The binder covers a mostly helical surface of a nucleotidyltransferase from Achromobacter, where acidic side chains lie alongside aromatic ones and a short loop links neighbouring helices. It is a 93-residue minibinder that faces this surface with its second, third and fourth helices.

Target sequence: MNQLNDSQFEILREMALRNLKFLVVGGWAVNLHGAHRPTKDLDIWVSESRTDMNALEESLTFSGIAWDAAALCCQELHGPKNIARIGPPVDVDIVSQLNGLVFEDSLDRLEWFIVDGLRLPVICKNHLIITKSKSEGQKHLDDVHALRS

Starting binder sequence: MSLEELFEELVKEEESDLKRRYLAAFKKVVEALKRYGSEESIEKAKKGLRLFKKILERAPEKQLKRVVENFEQQAPMLIEKIKEERRERLRRQ

The predicted pose of the binder on its target:
């Protein structure tokens, strides 16, 4: 089982404390659903609402990210790519949109997992397969195979 | 309330070494903003200081230590960014 690094743990904890609407997606979600491959980055899909964006900025700042960098992340989520990437040593990617899915539909079907003592909302297996089927590359094909086993 | 007034409010009561360390680093940012800052940068700094006040009130010491240490490391880079943004504004005229 992968472990959250300190920054990833603190970000998720602060988001949960504020009842921010989000889903764990990507490689962490694949592993929680039963695959066992190395993953480094934590991928999070967040609600676009003003309330959740304010909660996100606060969560990032409380986790130790400087206030100007936290504000920039929230701006990038409303930018043309809808992605904010926080590199090493944090290794968190945040998205506000995922192709082929509607956030509210995925939120309604979330699955709960306990990770390092945190109760985390995770994208359901079927929706995770959809995100991987839209992506290119051998790693994504391997993930789909593992998820369907 | 101005950025300087908000800063001085927080300085008036010393509670811990961690608070003192953060505010010392933040003071250098305030000085750079007074000389070179845009109104937008000053407003962002005011929001940042209000968030730190919340962290002081609510965060456990380990979390506060992380926030303070990260800011001490980042503050010099923020100061250089403020100066470079001023230089860029002047070059465009």
């Amino acid at each position: 089982m992968n472990q959250l690094n300190d920054s990833q743990f603190e970000i998720l904890r602060e988001m949960a404390l504020r009842n921010l609407k989000f889903l764990v997606v990507g490689g962490w979600a694949v592993n929680l659903h039963g695959a066992h491959r190395p993953t480094k980055d934590l991928d999070i899909w967040v609600s676009e609402s003003r309330t959740d964006m304010n909660a996100l900025e606060e969560s990032l700042t409380f986790s130790g990210i400087a206030w100007d960098a936290a504000a920039l992340c929230c701006q990038e989520l409303h930018g043309p790519k809808n992605i904010a990437r926080i590199g090493p040593p944090v290794d968190v990617d945040i998205v506000s949109q995922l192709n082929g899915l509607v956030f509210e539909d995925s939120l309604d079907r979330l699955e709960w997992f306990i990770v390092d003592g945190l109760r985390l909302p995770v994208i359901c297996k079927n929706h995770l397969i959809i995100t991987k089927s839209k992506s290119e590359g051998q790693k994504h094909l391997d993930d789909v195979h593992a998820l369907r086993s | 309330m101005s950025l300087e007034e908000l800063f001085e409010e927080l300085v008036k009561e010393e509670e811990s070494d961690l608070k003192r360390r953060y505010l010392a680093a933040f003071k250098k940012v305030v000085e750079a903003l007074k000389r070179y800052g845009s109104e937008e940068s000053i407003e962002k700094a005011k929001k940042g200081l209000r968030l730190f006040k919340k962290i002081l009130e609510r965060a456990p010491e380990k979390q506060l230590k992380r926030v303070v240490e990260n800011f001490e490391q980042q503050a010099p880079m923020l100061i250089e960014k403020i100066k470079e943004e001023r230089r860029e504004r002047l070059r465009r005229q």

The structures and binding effects described here may be plausible, but all are computed rather than measured. Each round alters the working design, meaning the best one so far.

Round 1 makes the swaps K44->I and K47->R in binder helix 3, where K44 lies against target W67 and K47 forms a salt bridge with target E57. The pair is expected to enhance affinity greatly, and both swaps are kept. I44 touches target A71 as well as W67, and R47 retains the bridge while also resting against E57. Elsewhere, binder Y22 hydrogen-bonds to W67, V29 packs against it, and E40 hydrogen-bonds to target Q75, although binder R66 loses its salt bridge to target D6. Isoleucine probably suits this nonpolar patch better than lysine, but neither swap can be credited alone.

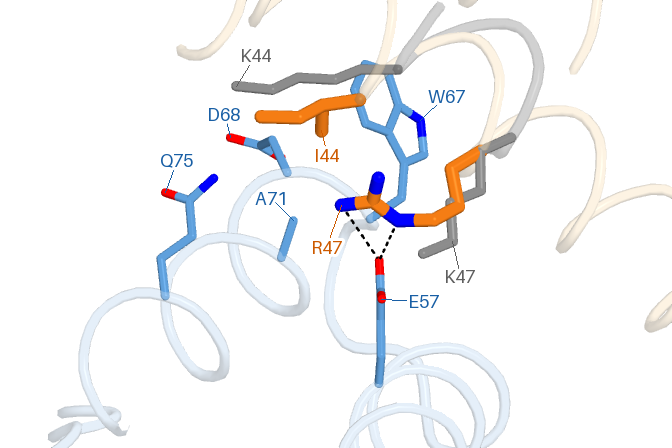
K44->I and K47->R near target E57, W67 and A71, with old side chains gray, new ones orange and target residues blue. The close-ups each come from a single predicted structure, whose polar contacts are dashed; some don't hold up in repeat predictions, and the text doesn't count them.

Round 2 tries E40->Y and R47->Y, replacing the helix 3 partners of target Q75 and E57. A large reduction in affinity is expected, and the pair is dropped. The variant cannot be placed reliably on the target, so its contacts are unknown. Losing the positive charge opposite E57 is one possible cause.

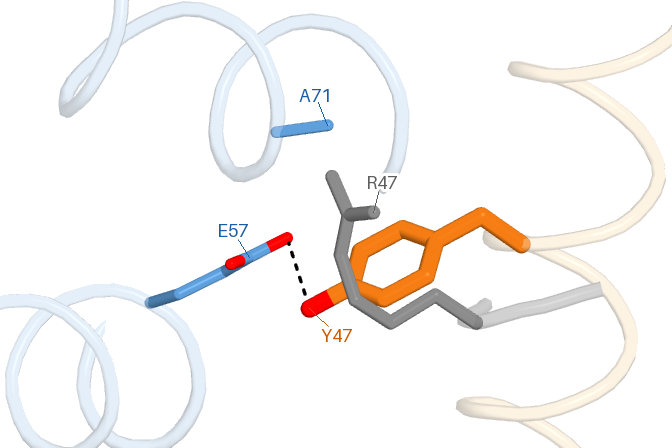
R47->Y with target E57 and A71.

Round 3 brings L51->I and L78->V. L51, in helix 3, touches target E58 and T61, while L78, in helix 4, touches target W67 and D68. These swaps are expected to enhance affinity, and both join the working design. I51 now also reaches target F62, V78 keeps the leucine's partners, and binder R47 stops packing against E57 but holds its salt bridge. Added nonpolar contact with F62 may explain the gain, though V78 could contribute too.

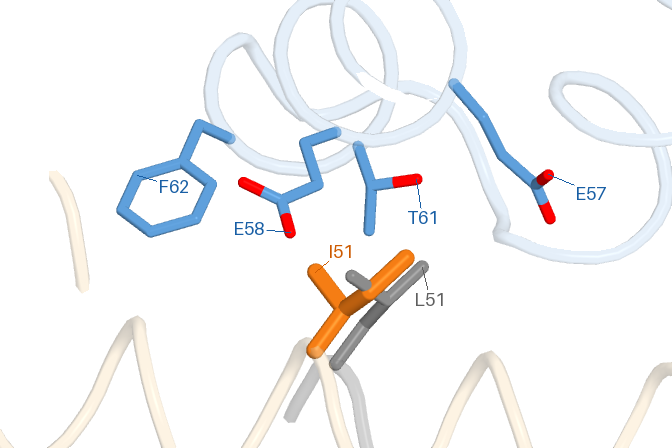
L51->I with target E58, T61 and F62.

Round 4 combines I51->Y with F71->M. I51 sits against target E58, T61 and F62, and F71, in helix 4, against target W67. Affinity is expected to fall sharply, so neither is kept. Y51 gains a hydrogen bond to target E57 but leaves F62, and M71 only grazes W67. The polar bond apparently cannot repay the packing lost at the target's aromatic rings.

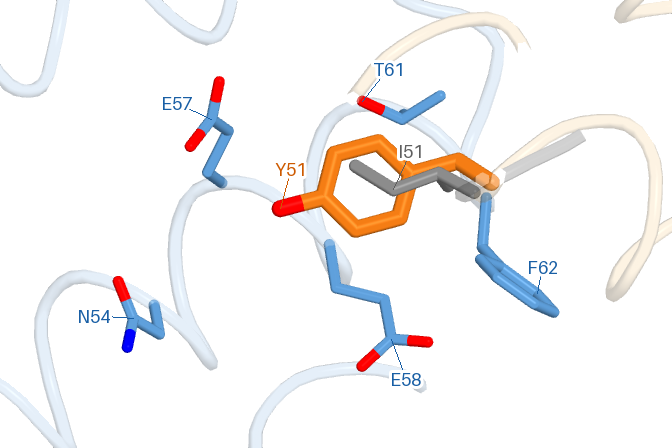
I51->Y with target E57, E58, T61 and F62.

Round 5 introduces V29->F in helix 2 and G48->W in helix 3. V29 rests on target W67, and G48 just skims it. The combination is expected to reduce affinity greatly and is discarded. No trustworthy bound arrangement emerges, leaving the cause uncertain, but the large rings may crowd the space that W67 occupies.

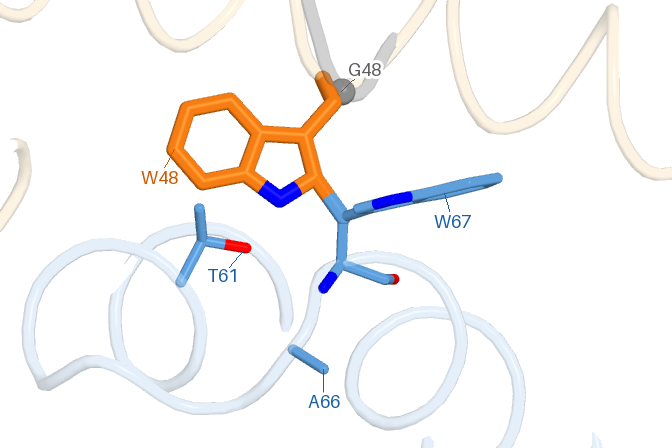
G48->W with target T61, A66 and W67.

Round 6 is a single swap, F26->W, at a helix 2 residue lying against target W67. It is expected to reduce affinity, and phenylalanine stays. W26 still touches W67, but binder V78 no longer does. The broader ring probably disturbs the fit of the other side chains around the target's tryptophan.

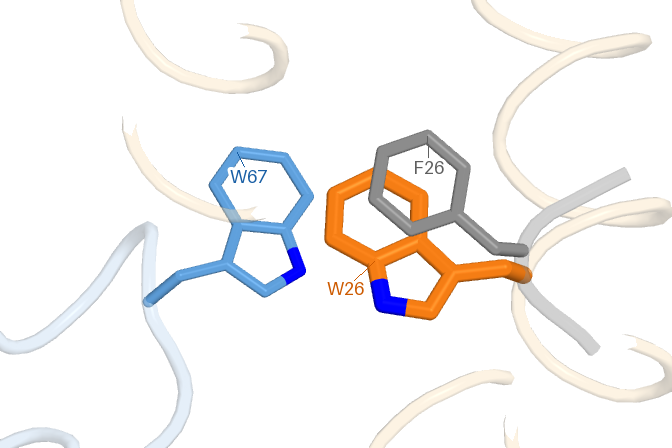
F26->W with target W67.

Round 7 pairs V29->Q with K54->M. V29 contacts target W67, while K54, in helix 3, lies along target E58 and F62 and forms a salt bridge with E58. Here the expected reduction in affinity is large, and the working design stands. Q29 trades packing for a hydrogen bond to W67. M54 preserves the packing but, being uncharged, loses the bridge. Binder R66 also loses a hydrogen bond to the backbone of target S63. Either swap could be responsible, since each removes chemistry that matched its partner.

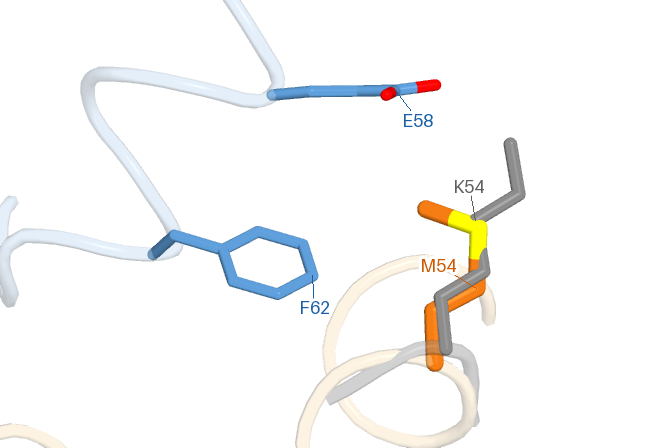
K54->M with target E58 and F62.

Round 8 tests K81->R in helix 4, where the lysine scarcely reaches target D68. The swap is expected to enhance affinity and is carried forward. R81 forms a salt bridge with D68. Both side chains are positive, so the benefit probably comes from arginine's longer reach and broad guanidinium group, which pairs well with a carboxylate.

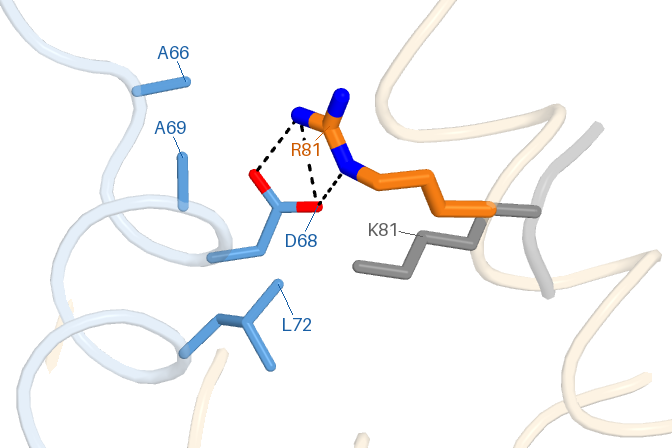
K81->R with target D68 and nearby A66, A69 and L72.

Round 9 makes K19->A and A45->G. K19, in helix 2, has no lasting contact with the target, whereas A45, in helix 3, touches target W67. Affinity is expected to stay about the same, and the swaps are not adopted. A19 remains out of contact, G45 hardly meets W67, and binder Y22 loses its hydrogen bond to that residue. The contacts do not explain why these losses cost so little.

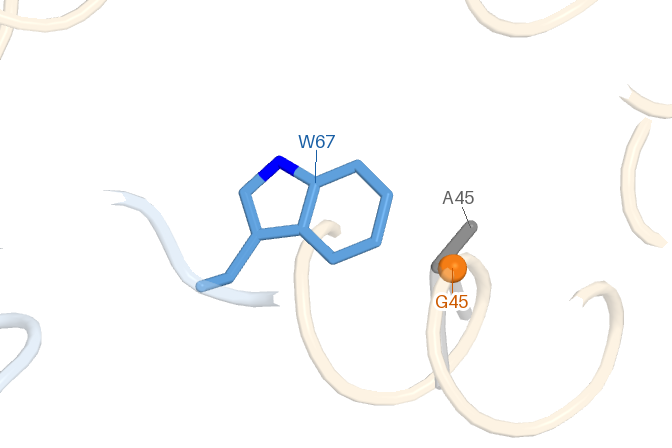
A45->G with target W67.

Round 10 tries Q73->A at a helix 4 position without a regular target partner. No real change in affinity is expected, so glutamine remains. The alanine finds no partner either, which suggests that this position lies outside the interface.

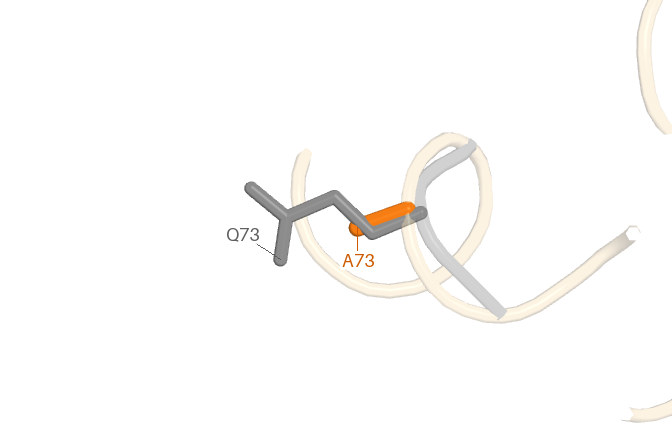
Q73->A, with no target residue near enough to draw.

Round 11 swaps N70->L in helix 4, where the asparagine hydrogen-bonds to the backbone of G64 in the target's loop. This is expected to leave affinity roughly unchanged and is not kept. L70 rests against G64, and binder Q74 now bonds to that backbone, perhaps making up for the asparagine.

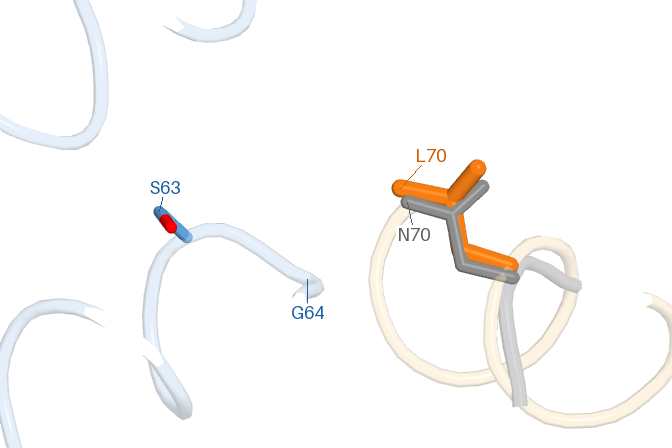
N70->L with target S63 and G64.

Round 12 joins S41->T with N70->A. S41, in helix 3, makes no persistent target contact, and N70 bonds to target G64. Expected affinity again holds about level, and the working design is unchanged. T41 stays clear of the target, A70 touches G64, and binder V67 meets target F62. Q74 once more takes over the backbone bond, which may be why position 70 accepts both small and larger nonpolar side chains.

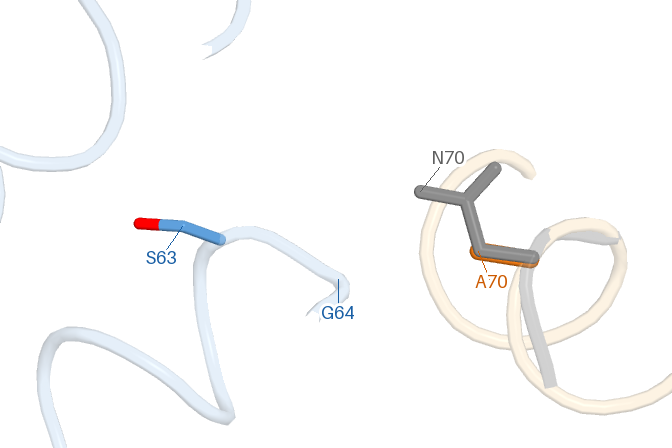
N70->A with target S63 and G64.

Round 13 examines F71->L, at the helix 4 ring that lies against target W67. Reduced affinity is expected, and the swap is rejected. L71 makes only glancing contact with W67 and binder Y22 loses its hydrogen bond there, while N70 adds packing against target G64. Methionine also fell short of W67 in round 4, so the flat aromatic ring seems to fill this space better than either nonaromatic chain.

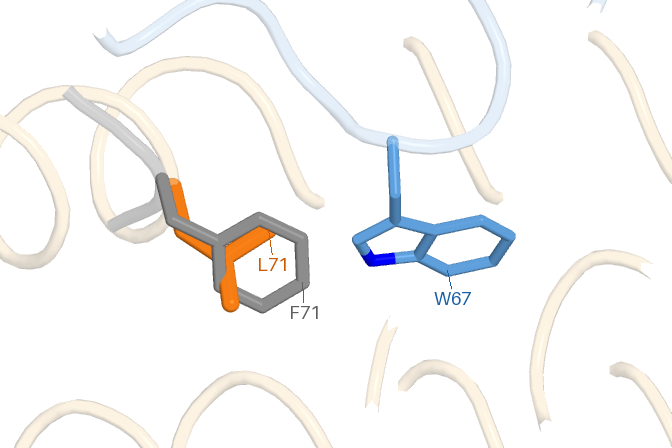
F71->L with target W67.

Round 14 applies R47->N and G48->M in helix 3. R47 forms the salt bridge with target E57, and G48 is at the very edge of contact with target W67. Together they are expected to reduce affinity steeply, and both are set aside. N47 offers E57 only a neutral hydrogen bond. M48 packs against W67 and binder V67 reaches target F62, but binder Y22 loses its bond to W67. Lost charge at 47 and added bulk at 48 would fit rounds 2 and 5 respectively, though neither is tested alone.

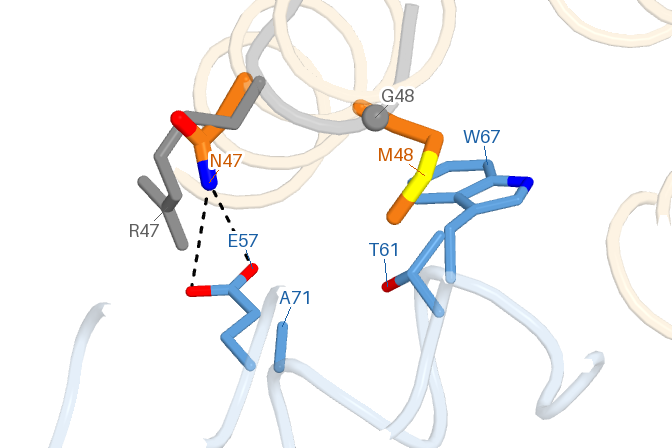
G48->M and R47->N with target E57, T61, W67 and A71.

Round 15 makes F26->Y and E40->R, where F26 touches target W67 and E40 hydrogen-bonds to target Q75. The pair is expected to have little effect on affinity and is not taken up. Both contacts survive, and binder I44 also touches target D68. Tyrosine probably fits where tryptophan did not because it keeps phenylalanine's single ring, and neutral Q75 can bond with a side chain of either charge.

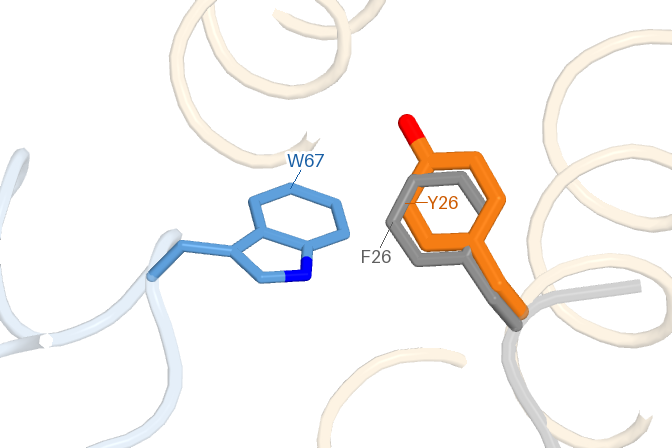
F26->Y with target W67.

The best design overall is the one from round 8, carrying K44->I, K47->R, L51->I, L78->V and K81->R. It is expected to bind far more strongly than the start, and its interface is predicted with confidence.

Final binder sequence: MSLEELFEELVKEEESDLKRRYLAAFKKVVEALKRYGSEESIEIAKRGLRIFKKILERAPEKQLKRVVENFEQQAPMVIERIKEERRERLRRQ

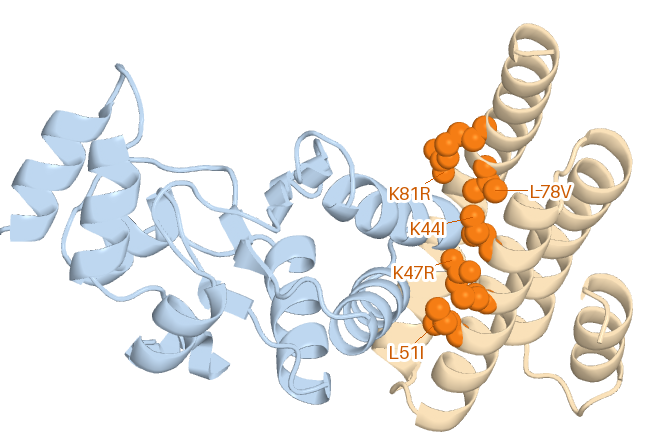
The final complex, with the target pale blue, the binder pale orange and the side chains that differ from the start as orange spheres.

The predictions favor a snug, largely nonpolar pocket around target W67, lined by binder F26, V29, I44, A45, F71 and V78. Phenylalanine is preferred at 71, a single aromatic ring at 26, and probably glycine at 48. Against target T61 and F62, the favored design places the aliphatic I51 and I55.

Around this packing, the predictions favor positive side chains facing the target's acids: binder R47 at E57, K54 at E58 and R81 at D68, with the most direct evidence for R81. Binder Q63 adds hydrogen bonds to target E14 and the F62 backbone, but is never varied. Binder positions 19, 41, 70 and 73 appear tolerant, and 40 accepts glutamate or arginine. The changes to avoid are tryptophan at 26 and leucine at 71 and, on the weaker evidence of paired swaps, bulk at 29 or 48, polar replacements at 29 or 51, and loss of positive charge at 47 or 54.